The target is an endonuclease domain-containing protein from Sphingomonas.

Target sequence: MRRAMTEPENRLWLALRGRRLNGVKFARQVVVGPYIVDFCARTPRLAIEVDGDTHTDQSRDDRRTSALARMGYRVIRFANSDIMTNIDGVLHDIGVALAATPHPTLSPPGRGLSDDRP

Starting binder, a nanobody numbered sequentially along its chain: QVQLQESGGGLVQAGGSLRLSCAGSGRTLSGLSFAWFRQAPGKEREFVSSIRSGNSKTVYRDSVKGRFTIARDNAANAVYLQMNSLKPEDTAVYYCAAFDSDDLRLYWGQGTQVTVSS

All structures and binding changes described here came from computer prediction, and none was measured in the lab.

Trial 1 made F34L in CDR1. Versus the reference (the best design so far, here the starting one), this variant was predicted to be the weaker binder. The backbone of Phe34 had hydrogen-bonded to the target's His92, whereas Leu34 only grazed that residue and the binder shifted. The aromatic ring may have helped position the backbone.

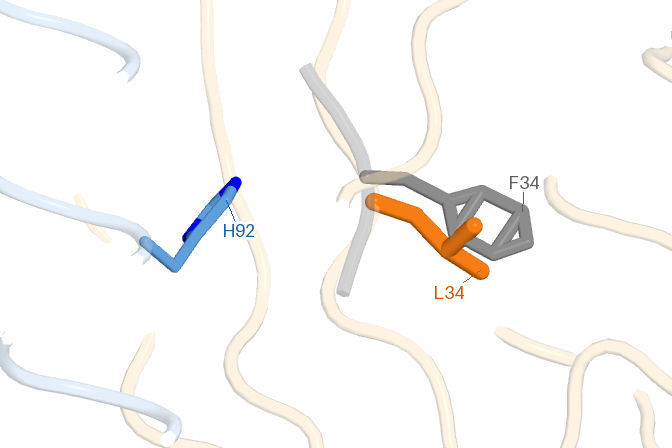
F34L near the target's His92, with the old side chain gray, the new one orange and target residues blue. Only one of the repeated predictions is pictured each time, with dashes for its possible hydrogen bonds; only those that persist from model to model count as bonds in the text.

Trial 2 installed L106V in CDR3, giving an inferior binder in the prediction. The binder's Leu106 had rested on the target's Gly95, but the shorter valine met the target's Asn22 instead. The binder moved and gained some packing, notably on the target's Pro108, while Phe34 lost its hydrogen bond and Phe99 left the target's Leu21 and Leu91.

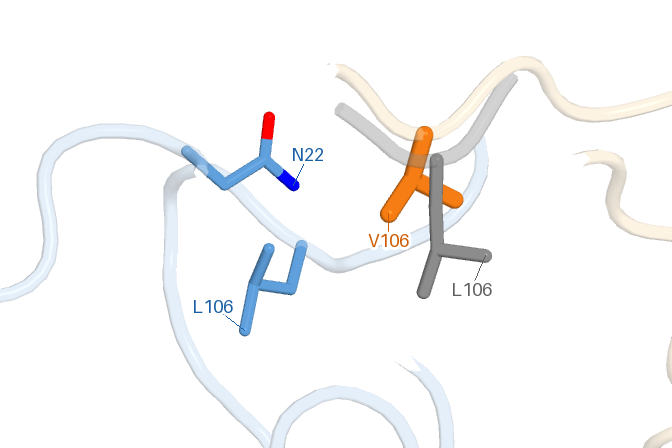
L106V with the target's Asn22 and Leu106, the old binder laid onto the new pose.

Trial 3 combined R52E+N55S in CDR2, and predicted binding went down sharply. Arg52 had formed salt bridges with the target's Asp82 and Asp93, and had both packed against its Gly89 and hydrogen-bonded to that backbone. Asn55 had merely brushed the target's Asn86. The variant could not be placed reliably. Repulsion between glutamate and the aspartates was a plausible cause, although the two changes were not separated.

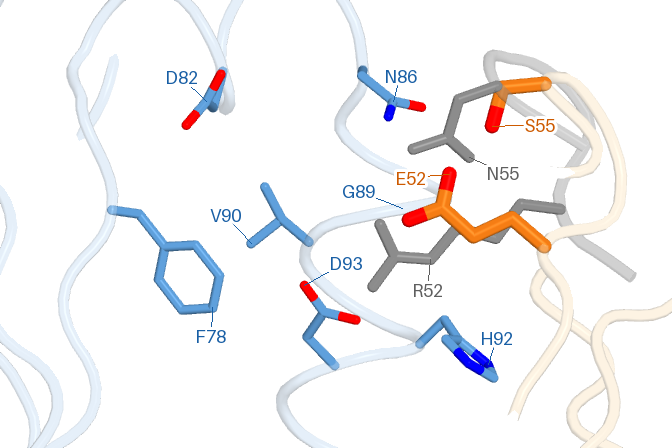
R52E+N55S with target residues including Asp82, Asn86, Gly89 and Asp93.

Trial 4 concerned S33W in CDR1, and modelled binding worsened greatly. Ser33 had sat against the target's His92, but with tryptophan no dependable arrangement emerged. The large indole probably did not fit where a small serine had.

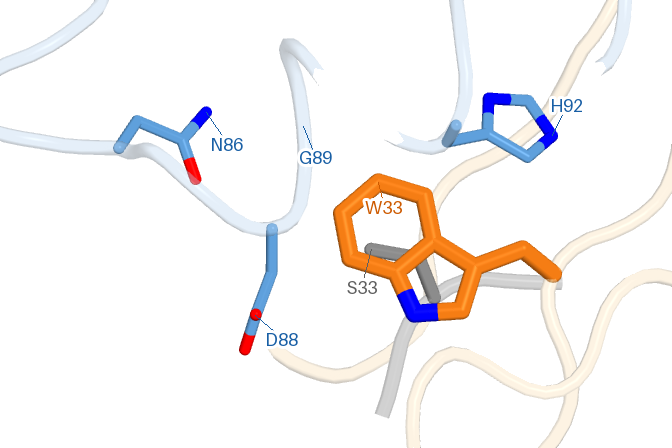
S33W with the target's Asn86, Asp88, Gly89 and His92.

Trial 5 added R52D, which was expected to make binding weaker. Asp52 kept no lasting contact with the target, so the arginine's salt bridges and Gly89 contacts were gone. The binder also shifted and lost the Phe34 hydrogen bond. As with glutamate, a negative charge seemed ill suited to this acidic patch.

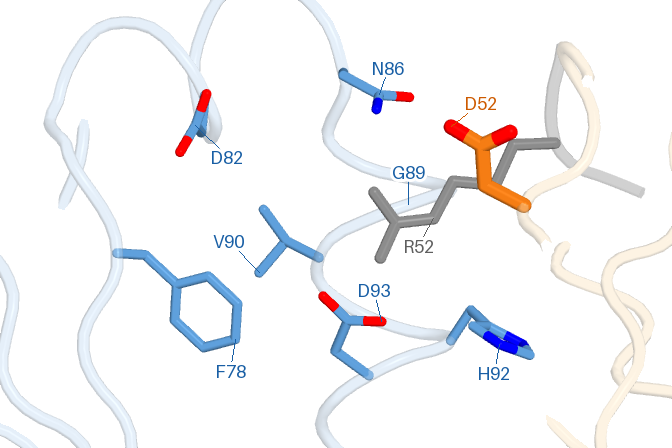
R52D with target residues including Asp82, Gly89, His92 and Asp93.

In trial 6, the L106I variant was computed to be a weaker binder than the reference. Like valine, isoleucine traded the target's Gly95 for its Asn22 as the binder moved. Since isoleucine and leucine are the same size, shape was the likelier issue: both substitutes branch right next to the backbone.

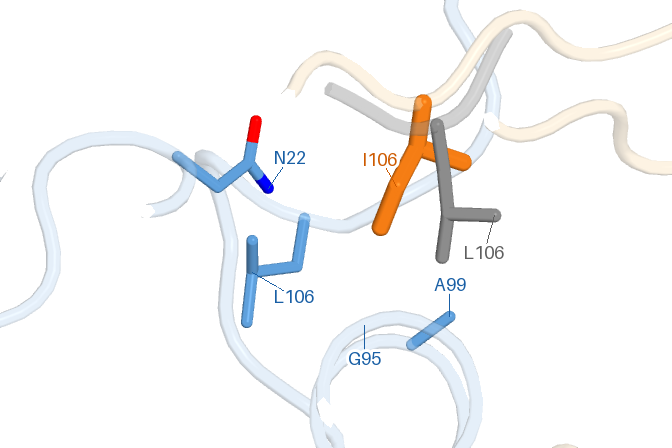
L106I with the target's Asn22, Gly95, Ala99 and Leu106, the old binder laid onto the new pose.

Trial 7 installed A35P in CDR1, giving a superior binder in the prediction. Ala35 had only skimmed the target's His92 and Val96, whereas the proline ring packed on Val96, a fitting nonpolar partner. The binder's Leu104 gained contacts with the target's Ala15 and Leu91, and the backbone of its Leu106 bonded to the target's Asn22. These gains apparently outweighed losing the Phe34 hydrogen bond and Arg52's links to the target's Asp82 and Gly89 backbone. The A35P design became the reference.

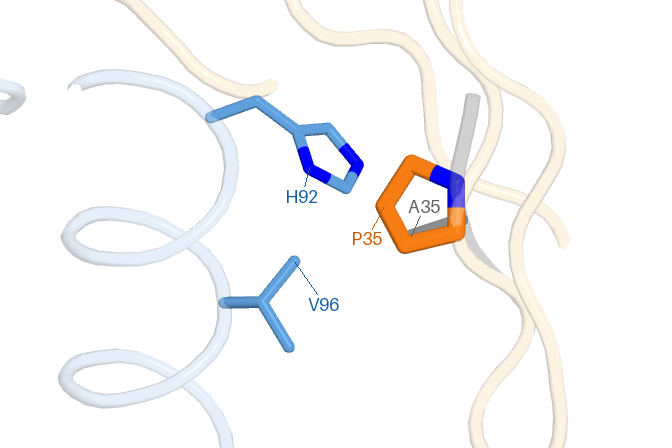
A35P with the target's His92 and Val96.

Trial 8 made L104S in CDR3, and predicted binding fell steeply. Leu104 had nestled among the target's Ala15, Arg20, Leu21 and Leu91, with a backbone-to-backbone hydrogen bond to its Asn22. The serine variant had no trustworthy placement, probably because a small polar group could not fill this largely hydrophobic site.

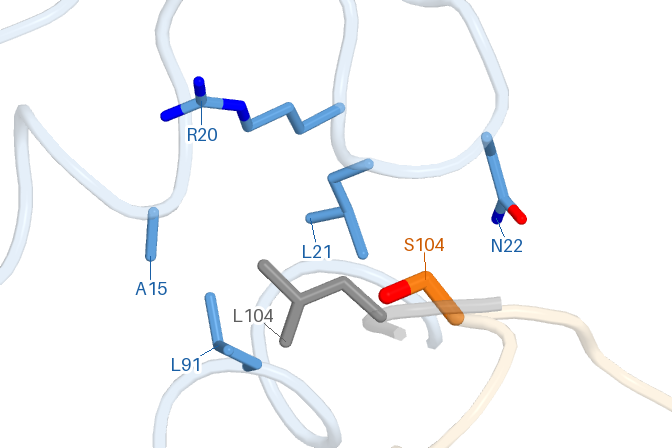
L104S with the target's Ala15, Arg20, Leu21, Asn22 and Leu91.

Trial 9 concerned S101G+L104G in CDR3, and modelled binding became much worse. Ser101 had packed on and hydrogen-bonded to the target's Asp88, which Gly101 hardly reached. Gly104 retained the backbone bond to the target's Asn22 but none of the leucine's packing. The binder shifted toward contact with the target's Pro108, and its Leu106 lost its own bond to Asn22. The result fitted a need for hydrophobic bulk at 104, though Ser101's share remained unknown.

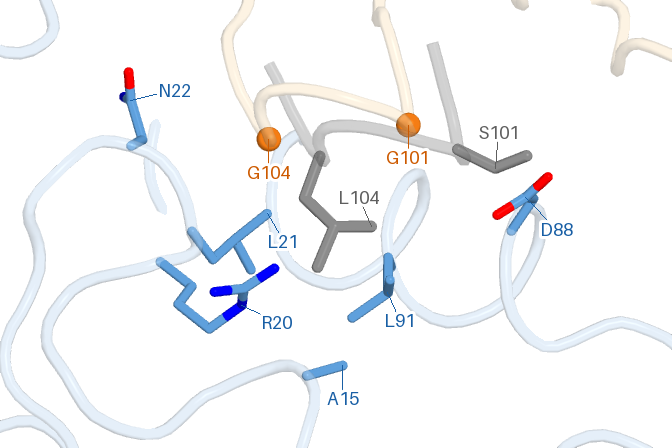
S101G+L104G with the target's Ala15, Arg20, Leu21, Asn22, Asp88 and Leu91.

Trial 10 added R105Y in CDR3, which was expected to make binding far weaker. Arginine and tyrosine alike only grazed the target's Asn22, so the losses appeared elsewhere. As the binder moved, Phe37 left the target's Ala100, Leu104 left its Ala15, and Arg45 lost a hydrogen bond to its Ala99 backbone.

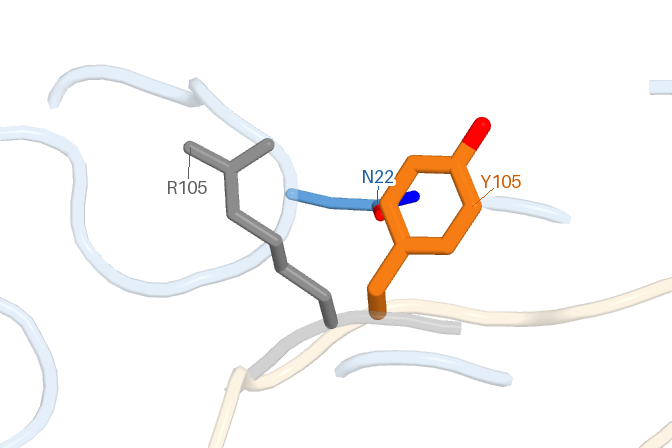
R105Y with the target's Asn22.

In trial 11, the R105S variant was predicted to be a much weaker binder than the reference. Serine made the same marginal contact with the target's Asn22, and the binder again shifted. The contacts did not explain so large a drop.

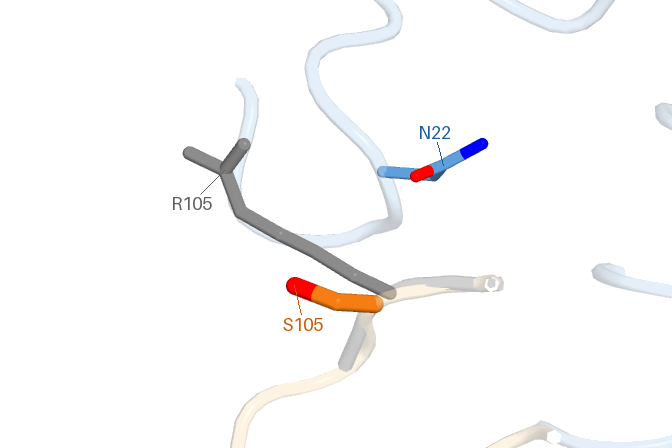
R105S with the target's Asn22, the old binder laid onto the new pose.

Trial 12 installed R105Q+L106M, giving a superior binder in the prediction. Where Arg105 had scarcely met the target, Gln105 hydrogen-bonded to the backbone of the target's Arg20. Met106 kept the backbone bond to the target's Asn22 and added packing on its Gly95. Glutamine's amide may have had a reach and geometry that tyrosine and serine lacked, while flexible, unbranched methionine could lie against the helix where glycine leaves room. Neither change was tested alone, so the credit belonged to the pair. Both joined A35P in the reference.

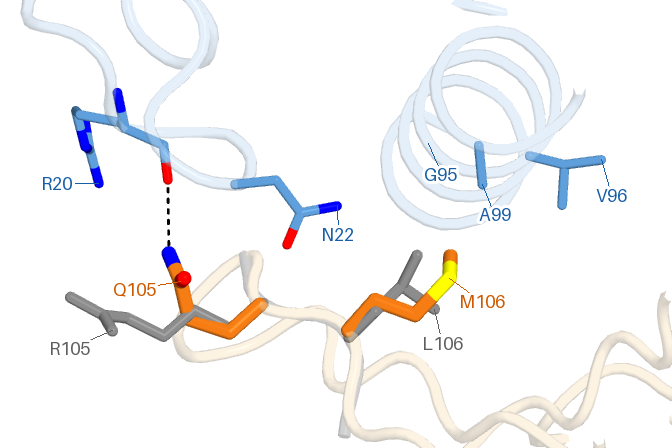
R105Q+L106M with the target's Arg20, Asn22, Gly95, Val96 and Ala99.

Trial 13 made R52Y, and predicted binding went up. In the reference, Arg52 had packed on the target's Gly89 and His92, hydrogen-bonded to His92 and formed a salt bridge with its Asp93. Tyr52 lay against all three and hydrogen-bonded to Asp93. A positive charge was therefore dispensable. A broad ring with a hydrogen-bond donor seemed to suit this helix face, offering what the acidic substitutes could not. R52Y was carried into the reference.

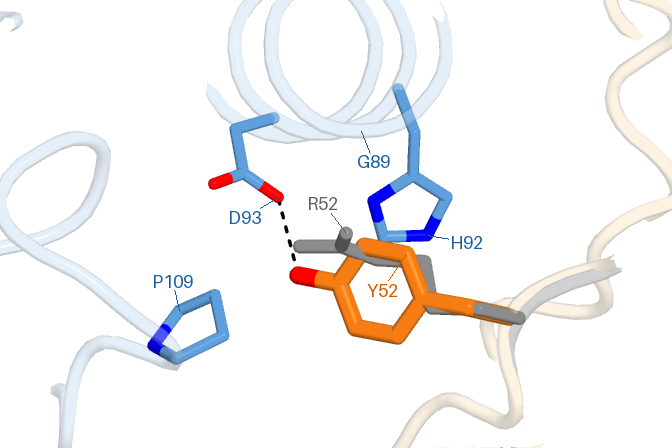
R52Y with the target's Gly89, His92, Asp93 and Pro109, the old binder laid onto the new pose.

Trial 14 concerned G54S in CDR2, and modelled binding held about level. Although the binder shifted, neither glycine nor serine touched the target consistently, so the added hydroxyl had no steady partner there. The change was not kept.

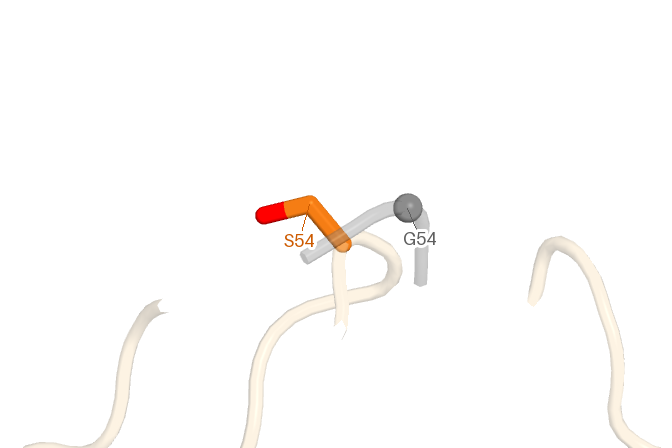
G54S, with no target residue close enough to be drawn.

Trial 15 added F99Y in CDR3, which was expected to make binding weaker. Tyrosine packed on the target's Leu21, Leu91 and His92 just as phenylalanine had, so the contacts gave no direct explanation. Placing a polar hydroxyl near two leucines may have carried a cost.

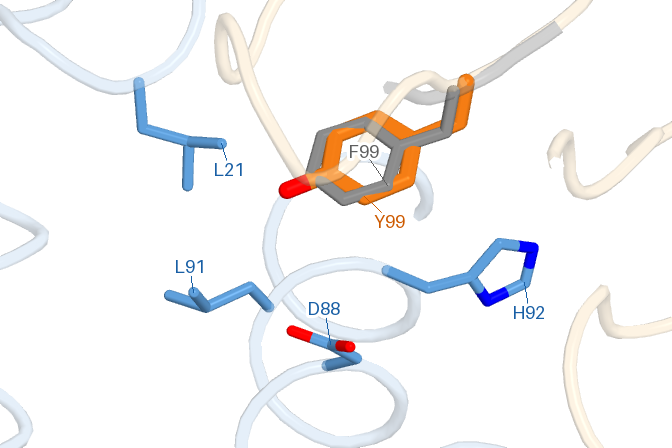
F99Y with the target's Leu21, Asp88, Leu91 and His92.

In trial 16, the N55G variant was computed to bind about as well as the reference. Neither residue at this CDR2 position held a contact with the target. The binder's Ser33 gained a hydrogen bond to the target's His92 and Pro35 gained packing on it, without a clear benefit. The reference stayed unchanged.

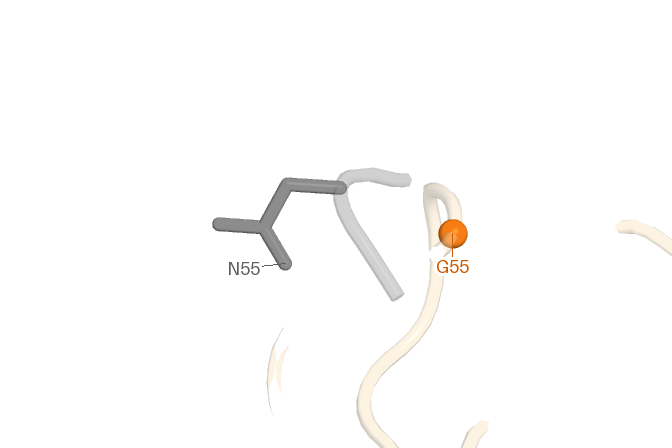
N55G, with the old binder laid onto the new pose and no target residue close enough to be drawn.

Trial 17 installed G54S+S56G in CDR2, giving a roughly equivalent binder in the prediction. The binder shifted and Ser54 now brushed the target's Asn86, while position 56 stayed out of steady contact before and after. This stretch appeared to contribute little, and the pair was not kept.

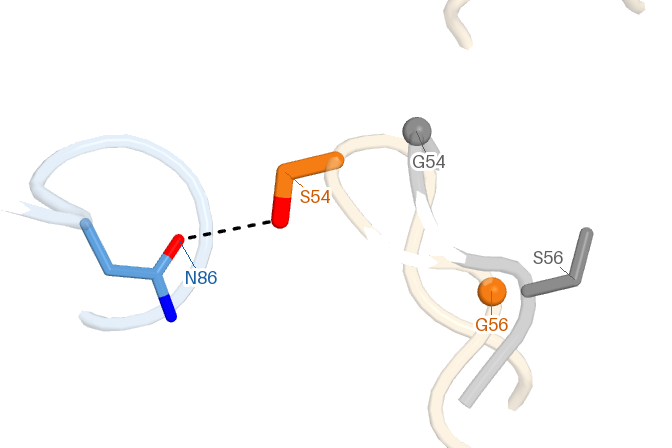
G54S+S56G with the target's Asn86.

The best design overall carried A35P+R52Y+R105Q+L106M. It was predicted to bind far better than the starting nanobody, with a confidently modelled interface.

Final sequence: QVQLQESGGGLVQAGGSLRLSCAGSGRTLSGLSFPWFRQAPGKEREFVSSIYSGNSKTVYRDSVKGRFTIARDNAANAVYLQMNSLKPEDTAVYYCAAFDSDDLQMYWGQGTQVTVSS

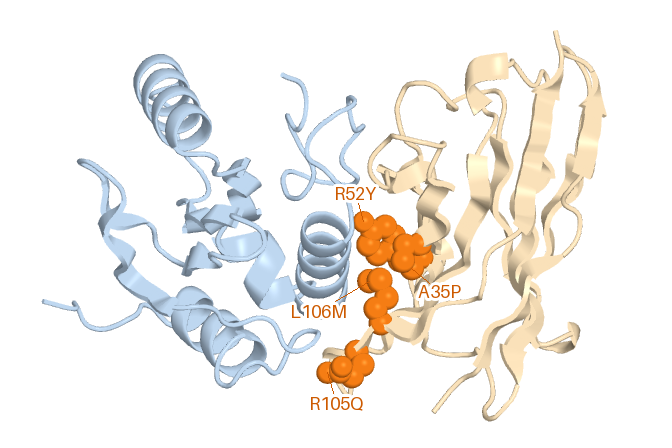
The whole final complex, with the target pale blue, the binder pale orange and side chains that differ from the start as orange spheres.

Taken together, the predictions favored a binder that covered the target's helix from Asp88 to Ala99 and gripped its Arg20–Asn22 loop. In CDR3, they favored hydrophobic side chains against the target's Leu21 and Leu91, namely phenylalanine at 99 and leucine at 104, with Ser101 bonding to the target's Asp88. Gln105 and Met106 were favored as a pair, bonding to the target's loop and covering its Gly95.

Along the helix, the preferred binder residues were a small serine at 33 against the target's His92, proline at 35 against its Val96, and tyrosine at 52 donating a hydrogen bond to its Asp93. The framework supplied further contacts that were never varied: Phe37, Phe47 and Trp108 covered the target's Val96, Ala99 and Ala100 between them, Glu44 and Arg45 met its Thr101, and Ser50 bonded to its His92.

The predictions disfavored tryptophan at binder position 33, leucine at 34, acids at 52, tyrosine at 99, small residues at 104, tyrosine or serine at 105, and side chains branched next to the backbone at 106. The small substitutions at 54 to 56, when tried apart from changes at 52, made little predicted difference.